What does the starting design look like, and how does it sit on its target? The target is SecB, the preprotein translocase subunit from Endozoicomonas, a bacterial chaperone that helps deliver proteins for export. The binder is a minibinder of 81 residues. All structures and outcomes here are computed at the modelled interface, not measured, and whether any design really binds is unknown.

Target sequence: MSTDVSLSPLQTRQLLFSKVLVEPCDFPADEKIWAPGFDFKDVKIETTLEVGCKEGEEEDPRNYLVTVRILIANEQGKKAPYTVDIEAQAWIELQPVFDIDKREAIMCVNGPTVVAGAIREVVTQLTARSFYGALVLPTLRFQSGDHEG

Starting design: GLAFRLTITLVIEYSDGEARIRVVKVKVRVNDNDDDDRRRRRRFRMPITVDFDGGDAVATVELVIEYYVDDDGVVVRVSQV

This is the structural model for those sequences.
Amino acid sequence: MSTDVSLSPLQTRQLLFSKVLVEPCDFPADEKIWAPGFDFKDVKIETTLEVGCKEGEEEDPRNYLVTVRILIANEQGKKAPYTVDIEAQAWIELQPVFDIDKREAIMCVNGPTVVAGAIREVVTQLTARSFYGALVLPTLRFQSGDHEG
Amino acid sequence: GLAFRLTITLVIEYSDGEARIRVVKVKVRVNDNDDDDRRRRRRFRMPITVDFDGGDAVATVELVIEYYVDDDGVVVRVSQV
């Protein structure tokens, strides 16, 4: 049986960054700090996600605005090599194959995963040539797919 | 504008042998122009996984989020499985 390629039921239309802050932290000169392979043990990562449905589509919602902010403030716990404060948002269209009553739940699970992935890539690229080298954020995944209950 | 907005704030932390996800805030705002939404309850599961690239520490939490609108505004309940 062959597997056909099909479009994802979620289509990202527009993704923009509203805040991008990546800044090397200060460490004592005798500490060897290197971001590749960095162990996030005891590092506090705050993630805020926001999912909203486009006004005017209340009875047949398809377009959602998904916002994710990832913050590593380094004010408590172990310091990561960089302070990170990045907020991105995307308009994401959900295909109408899903029952109207289930669309909110599907977007709340799958939408933030898309946006968080974009933030993760930007952090890696911005830090790749920075003082401590490339930082790869932990993968934050909201479970996708249809795990039937 | 937006017809509704769900906001969730998480703190993700890996400490001594365990990765953890703590829910700090869940907030829902609903546009008040739709009376049918006041009678609807929404309940869904949100499984959340954080995988630290070291491969040995994976945190998974499942949130059950329920919200509805009553006379006093939006009521939100969150439980963790």

In the model, two binder strands do most of the work. Strand 1 runs along the target strand from Ile45 to Cys53, joined by a ladder of backbone hydrogen bonds. Strand 3 pairs with the target's Thr139, Arg141 and Gln143, while its side chains reach Ala105, Cys108 and Phe142. Charged pairs surround this core: binder Arg5 with target Glu50, Arg42 with Glu104, and Asp53 with Arg120. This design is the first baseline.

## Variant 1: positions 42, 47 and 51

What happens with R42G, P47T and D51L, all on strand 3? Arg42 forms a salt bridge with target Glu104, Pro47 packs on Gln143, and Asp51 pairs through its backbone with Thr139.

Prediction: Predicted affinity increases, and all three changes join the baseline. Gly42 gives up the salt bridge, yet Thr47 and Leu51 keep their backbone bonds. Nearby, Arg45 gains a backbone bond with Gly145 and Val50 packs on Leu140, while Met46 loses its packing on Phe142 and Asp53 its salt bridge with Arg120. Threonine probably suits a strand better than proline, but the three changes are not separated.

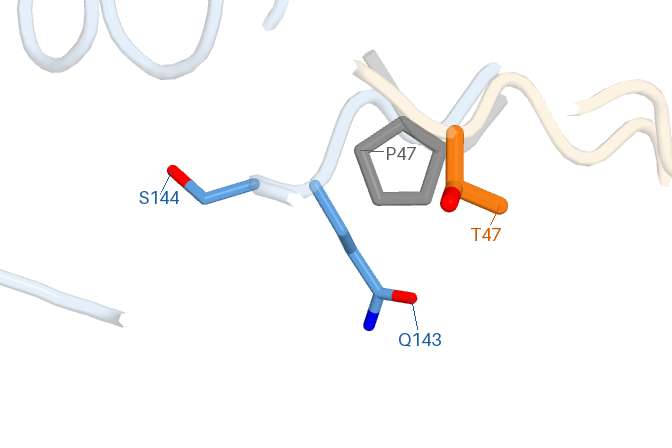
Close-up of P47T beside target residues Gln143 and Ser144, with the old side chain gray, the new one orange and the target's residues blue. Each close-up shows one of several predicted models, with close polar atoms joined by dashes; some don't hold up in repeat predictions, and the text doesn't count them.

## Variant 2: positions 14, 44 and 51

How does the new baseline take Y14L, F44E and L51M? Tyr14, near the end of strand 1, packs on target Lys41 and pairs with Asp42; Phe44 covers Ala105 and Cys108.

Prediction: This is a poorer predicted binder, so the baseline stays. Leu14 shifts its packing from Lys41 to Phe40 and keeps the backbone bond, and Met51 adds packing on Thr139. Glu44, however, loses Cys108 and sits close to target Glu104. Repulsion between those two negative charges is a likely contributor.

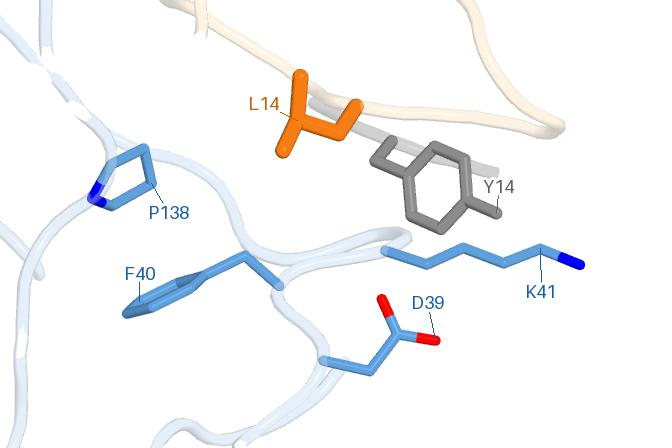
Close-up of Y14L with target residues Asp39, Phe40, Lys41 and Pro138.

## Variant 3: positions 7, 11 and 48

Can the interface accept T7F, V11M and I48D? Thr7 hydrogen-bonds to target Glu50, Val11 lies lightly against Ile45, and Ile48 packs on Phe142.

Prediction: Predicted affinity falls sharply, and the baseline is kept. The model no longer places the binder reliably, so the new contacts cannot be read. Aspartate is a charged replacement for the greasy Ile48 opposite Phe142, which may well hurt, but the other two changes could share the blame.

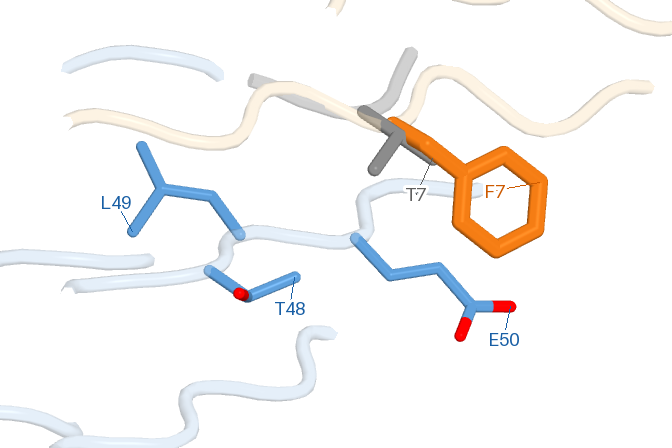
Close-up of T7F with target residues Thr48, Leu49 and Glu50.

## Variant 4: positions 3, 31 and 62

Do larger or charged side chains help at the rim, through A3L, N31W and E62K? Ala3 pairs with target Cys53 and packs on Glu58; Asn31 and Glu62 only graze Glu55 and Gly145.

Prediction: The combination is disfavored by the calculation and is not carried forward. Leu3 keeps its pairing and adds packing on Cys53, but Trp31 and Lys62 find no lasting target contact. A big, mostly hydrophobic tryptophan without a partner may be a cost, though the contacts do not prove it.

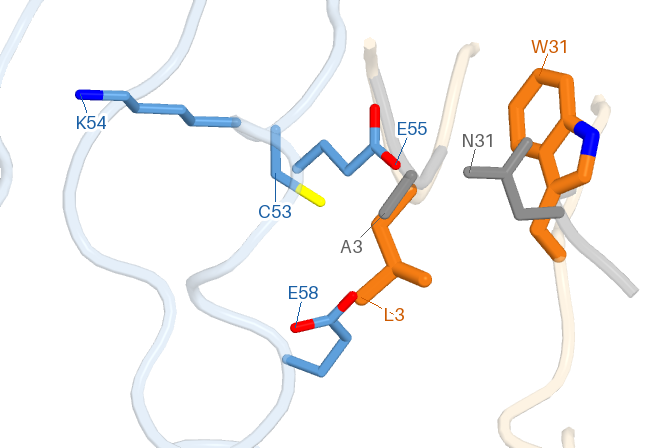
Close-up of A3L and N31W with target residues Cys53, Lys54, Glu55 and Glu58.

## Variant 5: positions 3, 7 and 51

What if position 3 becomes polar instead, in A3N, T7V and L51T? Here Ala3 borders target Glu58, Thr7 bonds to Glu50, and Leu51 pairs with Thr139.

Prediction: Predicted affinity is about unchanged, so the baseline holds. Asn3 gains hydrogen bonds to Glu58 and to the backbone of Lys54, along with wider packing. Val7 trades its hydrogen bond for packing on Glu50, Thr51 keeps its backbone bond, and Val50 loses Leu140. Gains and losses may simply offset each other.

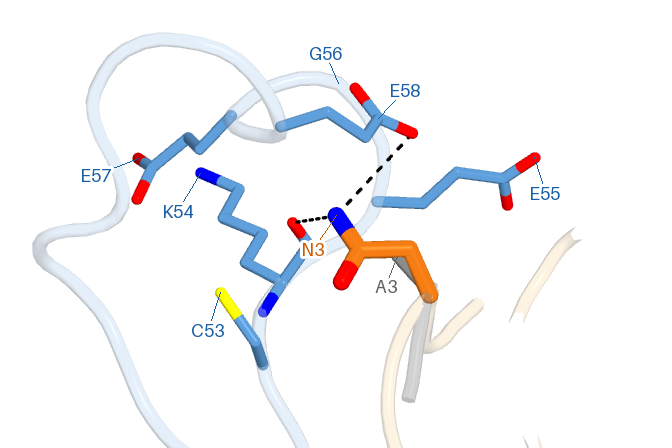
Close-up of A3N with target residues Cys53, Lys54, Glu55, Gly56, Glu57 and Glu58.

## Variant 6: positions 2, 48 and 52

Are the hydrophobic side chains interchangeable, as L2F, I48L and F52L would test? Leu2 packs on target Gly52 and Leu65, Ile48 on Phe142, and Phe52 on Phe40 and Pro138.

Prediction: The calculation strongly disfavors this set, and the baseline is unchanged. Yet the replacements keep those partners, and Phe2 even adds Cys53. Asp16 also gains a salt bridge with Lys41, while the backbone pairing of Gly1 with Glu55 is replaced by a bond from Gly1's backbone to the Glu55 side chain. These contacts do not explain so large a drop.

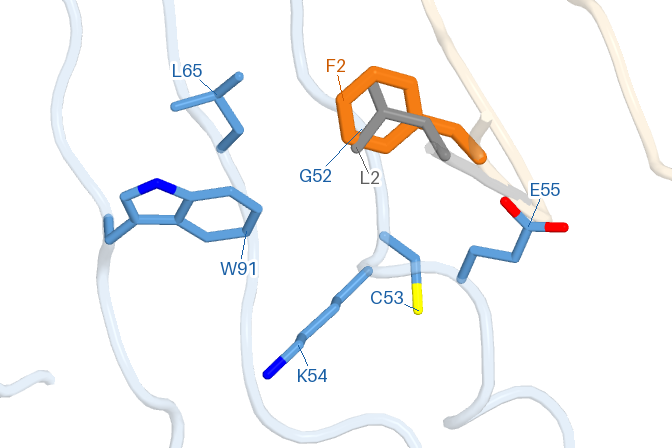
Close-up of L2F with target residues Gly52, Cys53, Lys54, Glu55, Leu65 and Trp91.

## Variant 7: positions 6, 13 and 14

What becomes of strand 1 with L6P, E13M and Y14V? Leu6 pairs with target Val51 and packs on Cys108, Glu13 packs on Lys44, and Tyr14 packs on Lys41 while pairing with Asp42.

Prediction: This is a far poorer predicted binder, and the baseline stays in place. The model loses a dependable placement, leaving no new contacts to interpret. Proline lacks the backbone hydrogen that strand pairing uses, so L6P is a plausible source of trouble, although it is not tested alone.

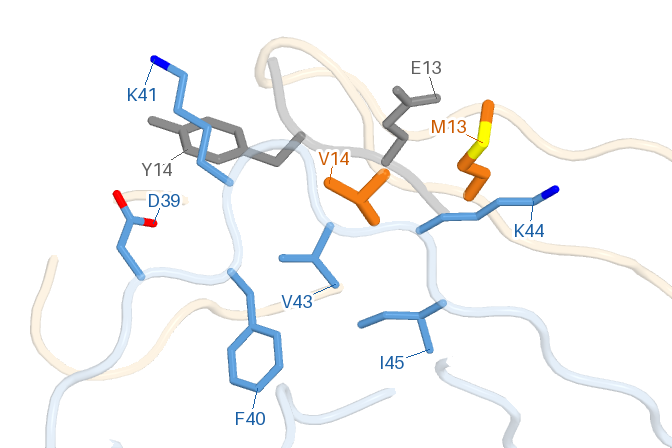
Close-up of Y14V and E13M with target residues Asp39, Phe40, Lys41, Val43, Lys44 and Ile45.

## Variant 8: positions 44, 46 and 51

Can strand 3 work with F44N, M46Y and L51S? Phe44 packs on target Ala105 and Cys108, Met46 lies lightly over Cys108, Val109, Phe142 and Gln143, and Leu51 pairs with Thr139.

Prediction: Predicted affinity decreases, and none of the changes is kept. Asn44 holds Ala105 but loses Cys108. Tyr46 packs more firmly on Cys108 and Val109, and Ser51 preserves the backbone bond. Polar asparagine is probably a weaker partner than phenylalanine for this hydrophobic patch.

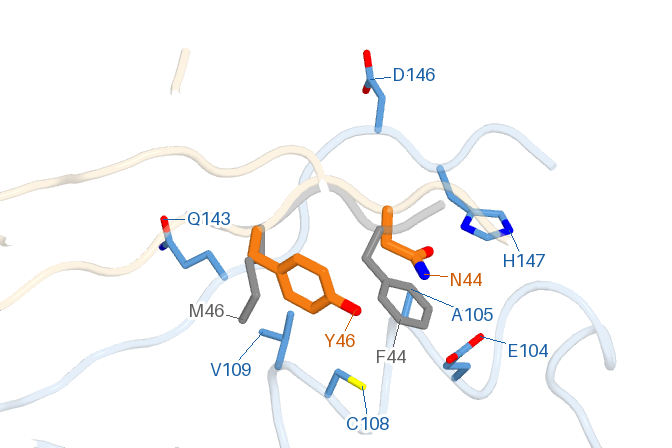
Close-up of M46Y and F44N with target residues Glu104, Ala105, Cys108, Val109, Gln143, Asp146 and His147.

## Variant 9: positions 44, 45 and 53

Does a hydrophobic but non-aromatic residue serve at position 44, in F44L with R45Q and D53S? Arg45 pairs with and packs on target Gly145, and Asp53 lightly meets Val136.

Prediction: The calculation sees little difference, and the baseline is retained. Leu44 packs on Glu104 and Ala105 but gives up Cys108, Gln45 repeats both contacts of arginine, and Ser53 still skims Val136. Leucine's hydrophobic character may be enough to keep position 44 serviceable.

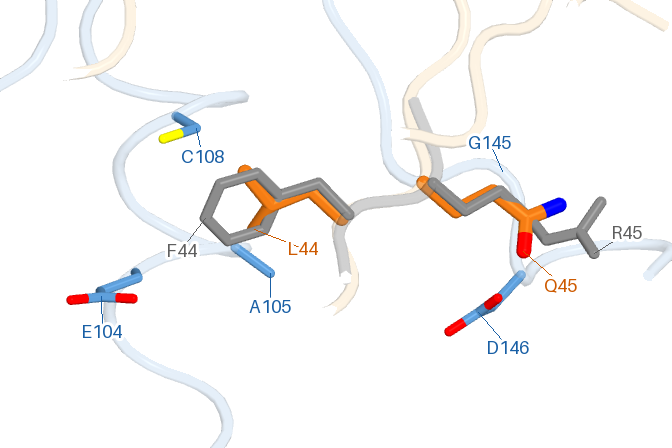
Close-up of R45Q and F44L with target residues Glu104, Ala105, Cys108, Gly145 and Asp146.

## Variant 10: positions 7, 16 and 53

Is extra contact useful from T7R, D16W and D53L? Thr7 hydrogen-bonds to target Glu50, while Asp16 and Asp53 sit in loops, lightly touching Lys41 and Val136.

Prediction: Predicted affinity falls, so the previous design remains the baseline. Arg7 forms a salt bridge with Glu50 and packs on Thr48, and Leu53 packs on Val136; Trp16 makes only slight contact with Lys41 and Asp42. Binder Arg5 already pairs with Glu50, so a second arginine there may add little.

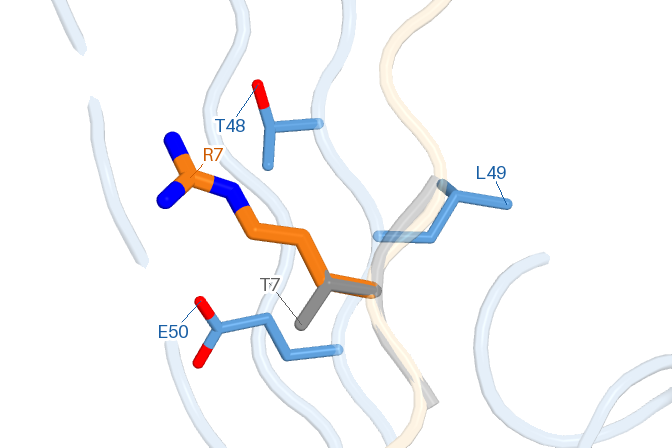
Close-up of T7R with target residues Thr48, Leu49 and Glu50.

## Variant 11: positions 1, 10 and 12

What does a large aromatic do mid-strand, in G1L, L10S and I12W? All three residues pair through their backbones, with target Glu55, Thr47 and Ile45 in turn, and Ile12 also packs on Leu140.

Prediction: This is a poorer predicted binder, and the baseline does not move. The backbone pairings survive, and Trp12 reaches Ile45, Thr47, Pro138 and Leu140, with a hydrogen bond to Thr47. But Glu13 loses Lys44 and Val50 loses Leu140. Tryptophan's bulk may crowd its neighbors.

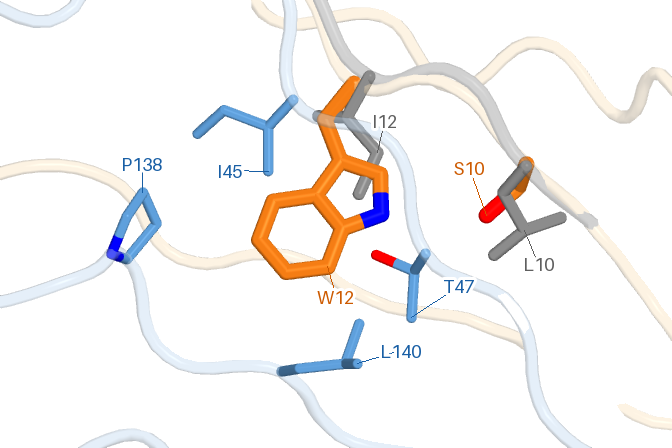
Close-up of I12W and L10S with target residues Ile45, Thr47, Pro138 and Leu140.

## Variant 12: positions 3, 33 and 48

How do A3L, N33F and I48W fare together? Ala3 packs on target Glu58, Asn33 in its loop barely reaches the same residue, and Ile48 covers Phe142.

Prediction: The set is disfavored by the calculation and is dropped. Leu3 adds Cys53, Trp48 spreads over Leu49 and Phe142, and Asp16 gains a salt bridge with Lys41. Phe33 has no stable target contact. A hydrophobic ring left without a target partner may offset the gains elsewhere.

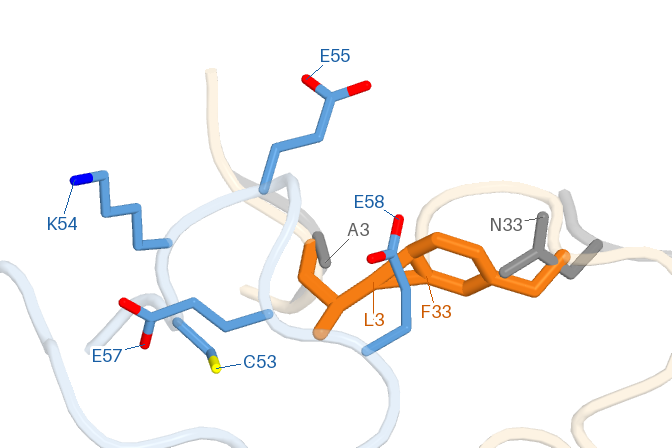
Close-up of A3L and N33F with target residues Cys53, Lys54, Glu55, Glu57 and Glu58.

## Variant 13: positions 3, 14 and 67

Could A3H, Y14W and Y67K improve the edges? Tyr14 packs on target Lys41 and pairs with Asp42, while Tyr67, on strand 4, lightly touches Glu104.

Prediction: Predicted affinity drops, leaving the baseline as it was. His3 matches alanine's contacts, and Lys67 forms a salt bridge with Glu104. Trp14 packs on Phe40, Lys41 and Asp42 and hydrogen-bonds to the backbone of Phe40, but its own backbone bond with Asp42 is gone. That lost pairing may outweigh the added surface.

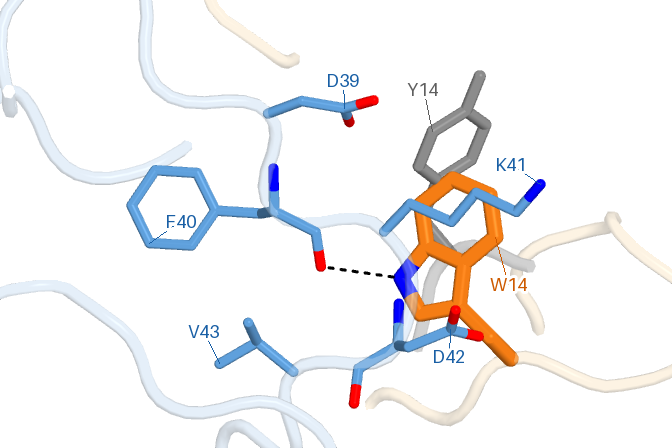
Close-up of Y14W with target residues Asp39, Phe40, Lys41, Asp42 and Val43.

## Variant 14: positions 1, 5 and 6

What if the start of strand 1 carries G1T, R5V and L6Q? Arg5 forms a salt bridge with target Glu50, and Leu6 packs on Cys108 while pairing with Val51.

Prediction: The result is a poorer predicted binder, and the changes are set aside. Thr1 adds packing on Glu55, but Val5 loses the salt bridge and Gln6 keeps only its backbone bond. Glutamine's polarity probably makes it a poor replacement for leucine against Cys108.

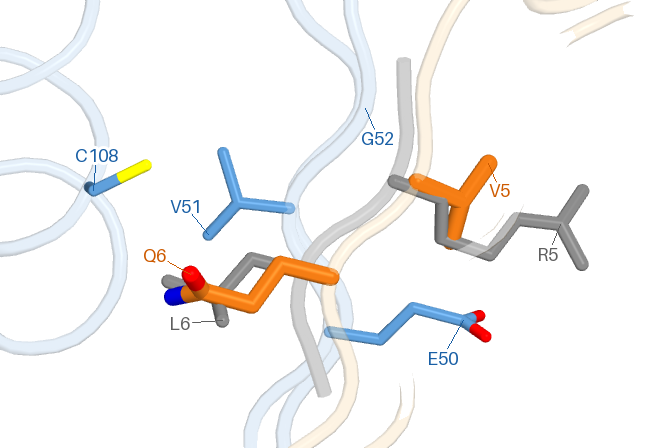
Close-up of L6Q and R5V with target residues Glu50, Val51, Gly52 and Cys108.

## Variant 15: positions 46, 51 and 67

Does the interface tolerate M46I, L51N and Y67E? Met46 rests lightly near target Cys108, Leu51 pairs with Thr139, and Tyr67 brushes Glu104.

Prediction: Predicted affinity falls steeply, and the baseline survives. Ile46 packs on Cys108, but Asn51 loses its backbone bond, Arg45 loses its own with Gly145, and Phe44 comes away from Cys108. Glu67 makes no settled contact. Weakened pairing along strand 3 is a reasonable explanation, though no change is isolated.

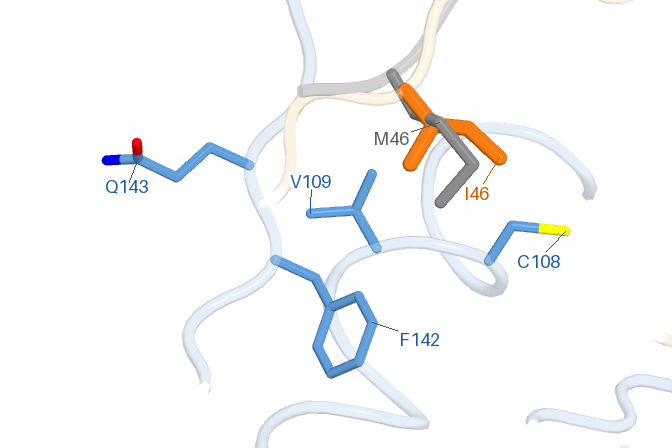
Close-up of M46I with target residues Cys108, Val109, Phe142 and Gln143.

## Variant 16: positions 14, 15 and 51

What do the polar replacements Y14Q, S15T and L51E do? Tyr14 packs on target Lys41 and pairs with Asp42, Ser15 hydrogen-bonds to Asp42, and Leu51 pairs with Thr139.

Prediction: Predicted affinity rises, and Gln14, Thr15 and Glu51 enter the baseline. Gln14 keeps both of tyrosine's contacts, and Glu51 keeps its backbone bond; Thr15 only grazes Asp42. Asp16 gains a salt bridge with Lys41 and Val50 moves from Leu140 to Pro138, but Arg5 loses Glu50. This mixed exchange does not show which change helps.

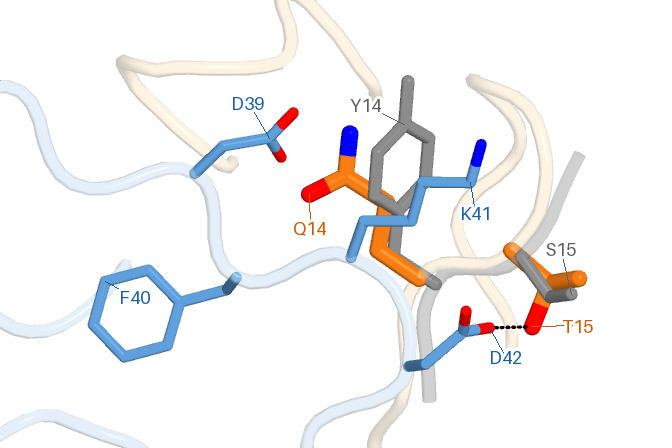
Close-up of Y14Q and S15T with target residues Asp39, Phe40, Lys41 and Asp42.

## Variant 17: positions 14, 25 and 54

How does the updated baseline respond to Q14I, K25D and G54A? Gln14 packs on target Lys41 and pairs with Asp42, while Lys25 and Gly54 have no firm target contact.

Prediction: The calculation strongly disfavors the trio, so the baseline keeps Gln14, Lys25 and Gly54. Ile14 retains both contacts, Ala54 packs on Pro138, and Arg5 recovers its salt bridge with Glu50. Against this, Phe44 loses Cys108 and Arg45 loses its pairing and packing with Gly145. Those strand 3 losses may matter most, but their cause is not isolated.

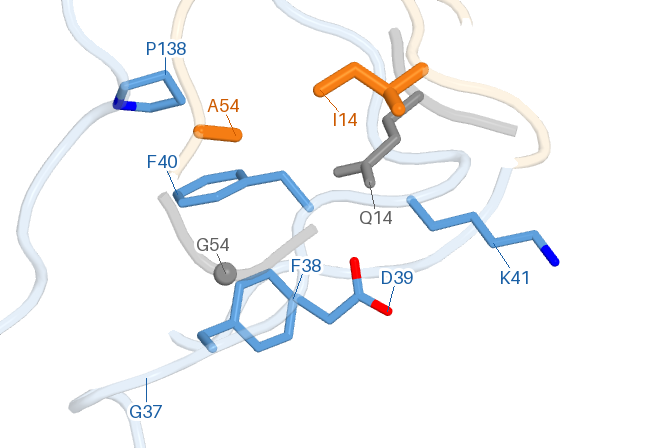
Close-up of Q14I and G54A with target residues Gly37, Phe38, Asp39, Phe40, Lys41 and Pro138.

## The best design and its lessons

Which design comes out best? It is the baseline after Y14Q, S15T and L51E, which also carries R42G and P47T. Position 51 has gone from aspartate through leucine to glutamate. It is a better predicted binder than the starting design.

Final design: GLAFRLTITLVIEQTDGEARIRVVKVKVRVNDNDDDDRRRRGRFRMTITVEFDGGDAVATVELVIEYYVDDDGVVVRVSQV

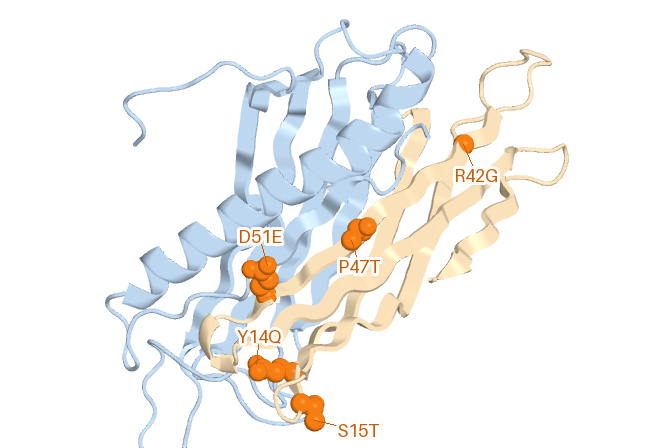
The whole final complex, with the target pale blue, the binder pale orange and the side chains that differ from the start shown as orange spheres.

What does this target want from a binder? The predictions favor two well-paired strands: strand 1 along target Ile45 to Cys53, and strand 3 along Thr139 to Gln143, with Arg45 extending the pairing to Gly145. At position 51 the side chain can vary, but the variant that loses the backbone bond there fares far worse. Proline at position 6 is a risk.

Between the strands, hydrophobic side chains look best. Leu6 and Phe44 suit Cys108, with leucine a workable substitute at 44; the sets with polar or negative residues there fare worse. Ile48 against Phe142, and Phe52 against Phe40 and Pro138, are best left alone, since every set that alters them loses ground.

At the edge, position 14 needs to pair with Asp42 and cover Lys41. Glutamine does both in the best design, but isoleucine does too in a much poorer set, so contacts alone are not a guarantee. Asp16 can pair with Lys41, and negative charge is best kept away from Glu104. The salt bridges of Arg5 and Arg42 appear dispensable, as the best design lacks both. Large aromatics at loop positions 31 and 33 find no steady partner and appear only in poorer sets. Because changes come in groups, these remain predicted preferences, not proven rules.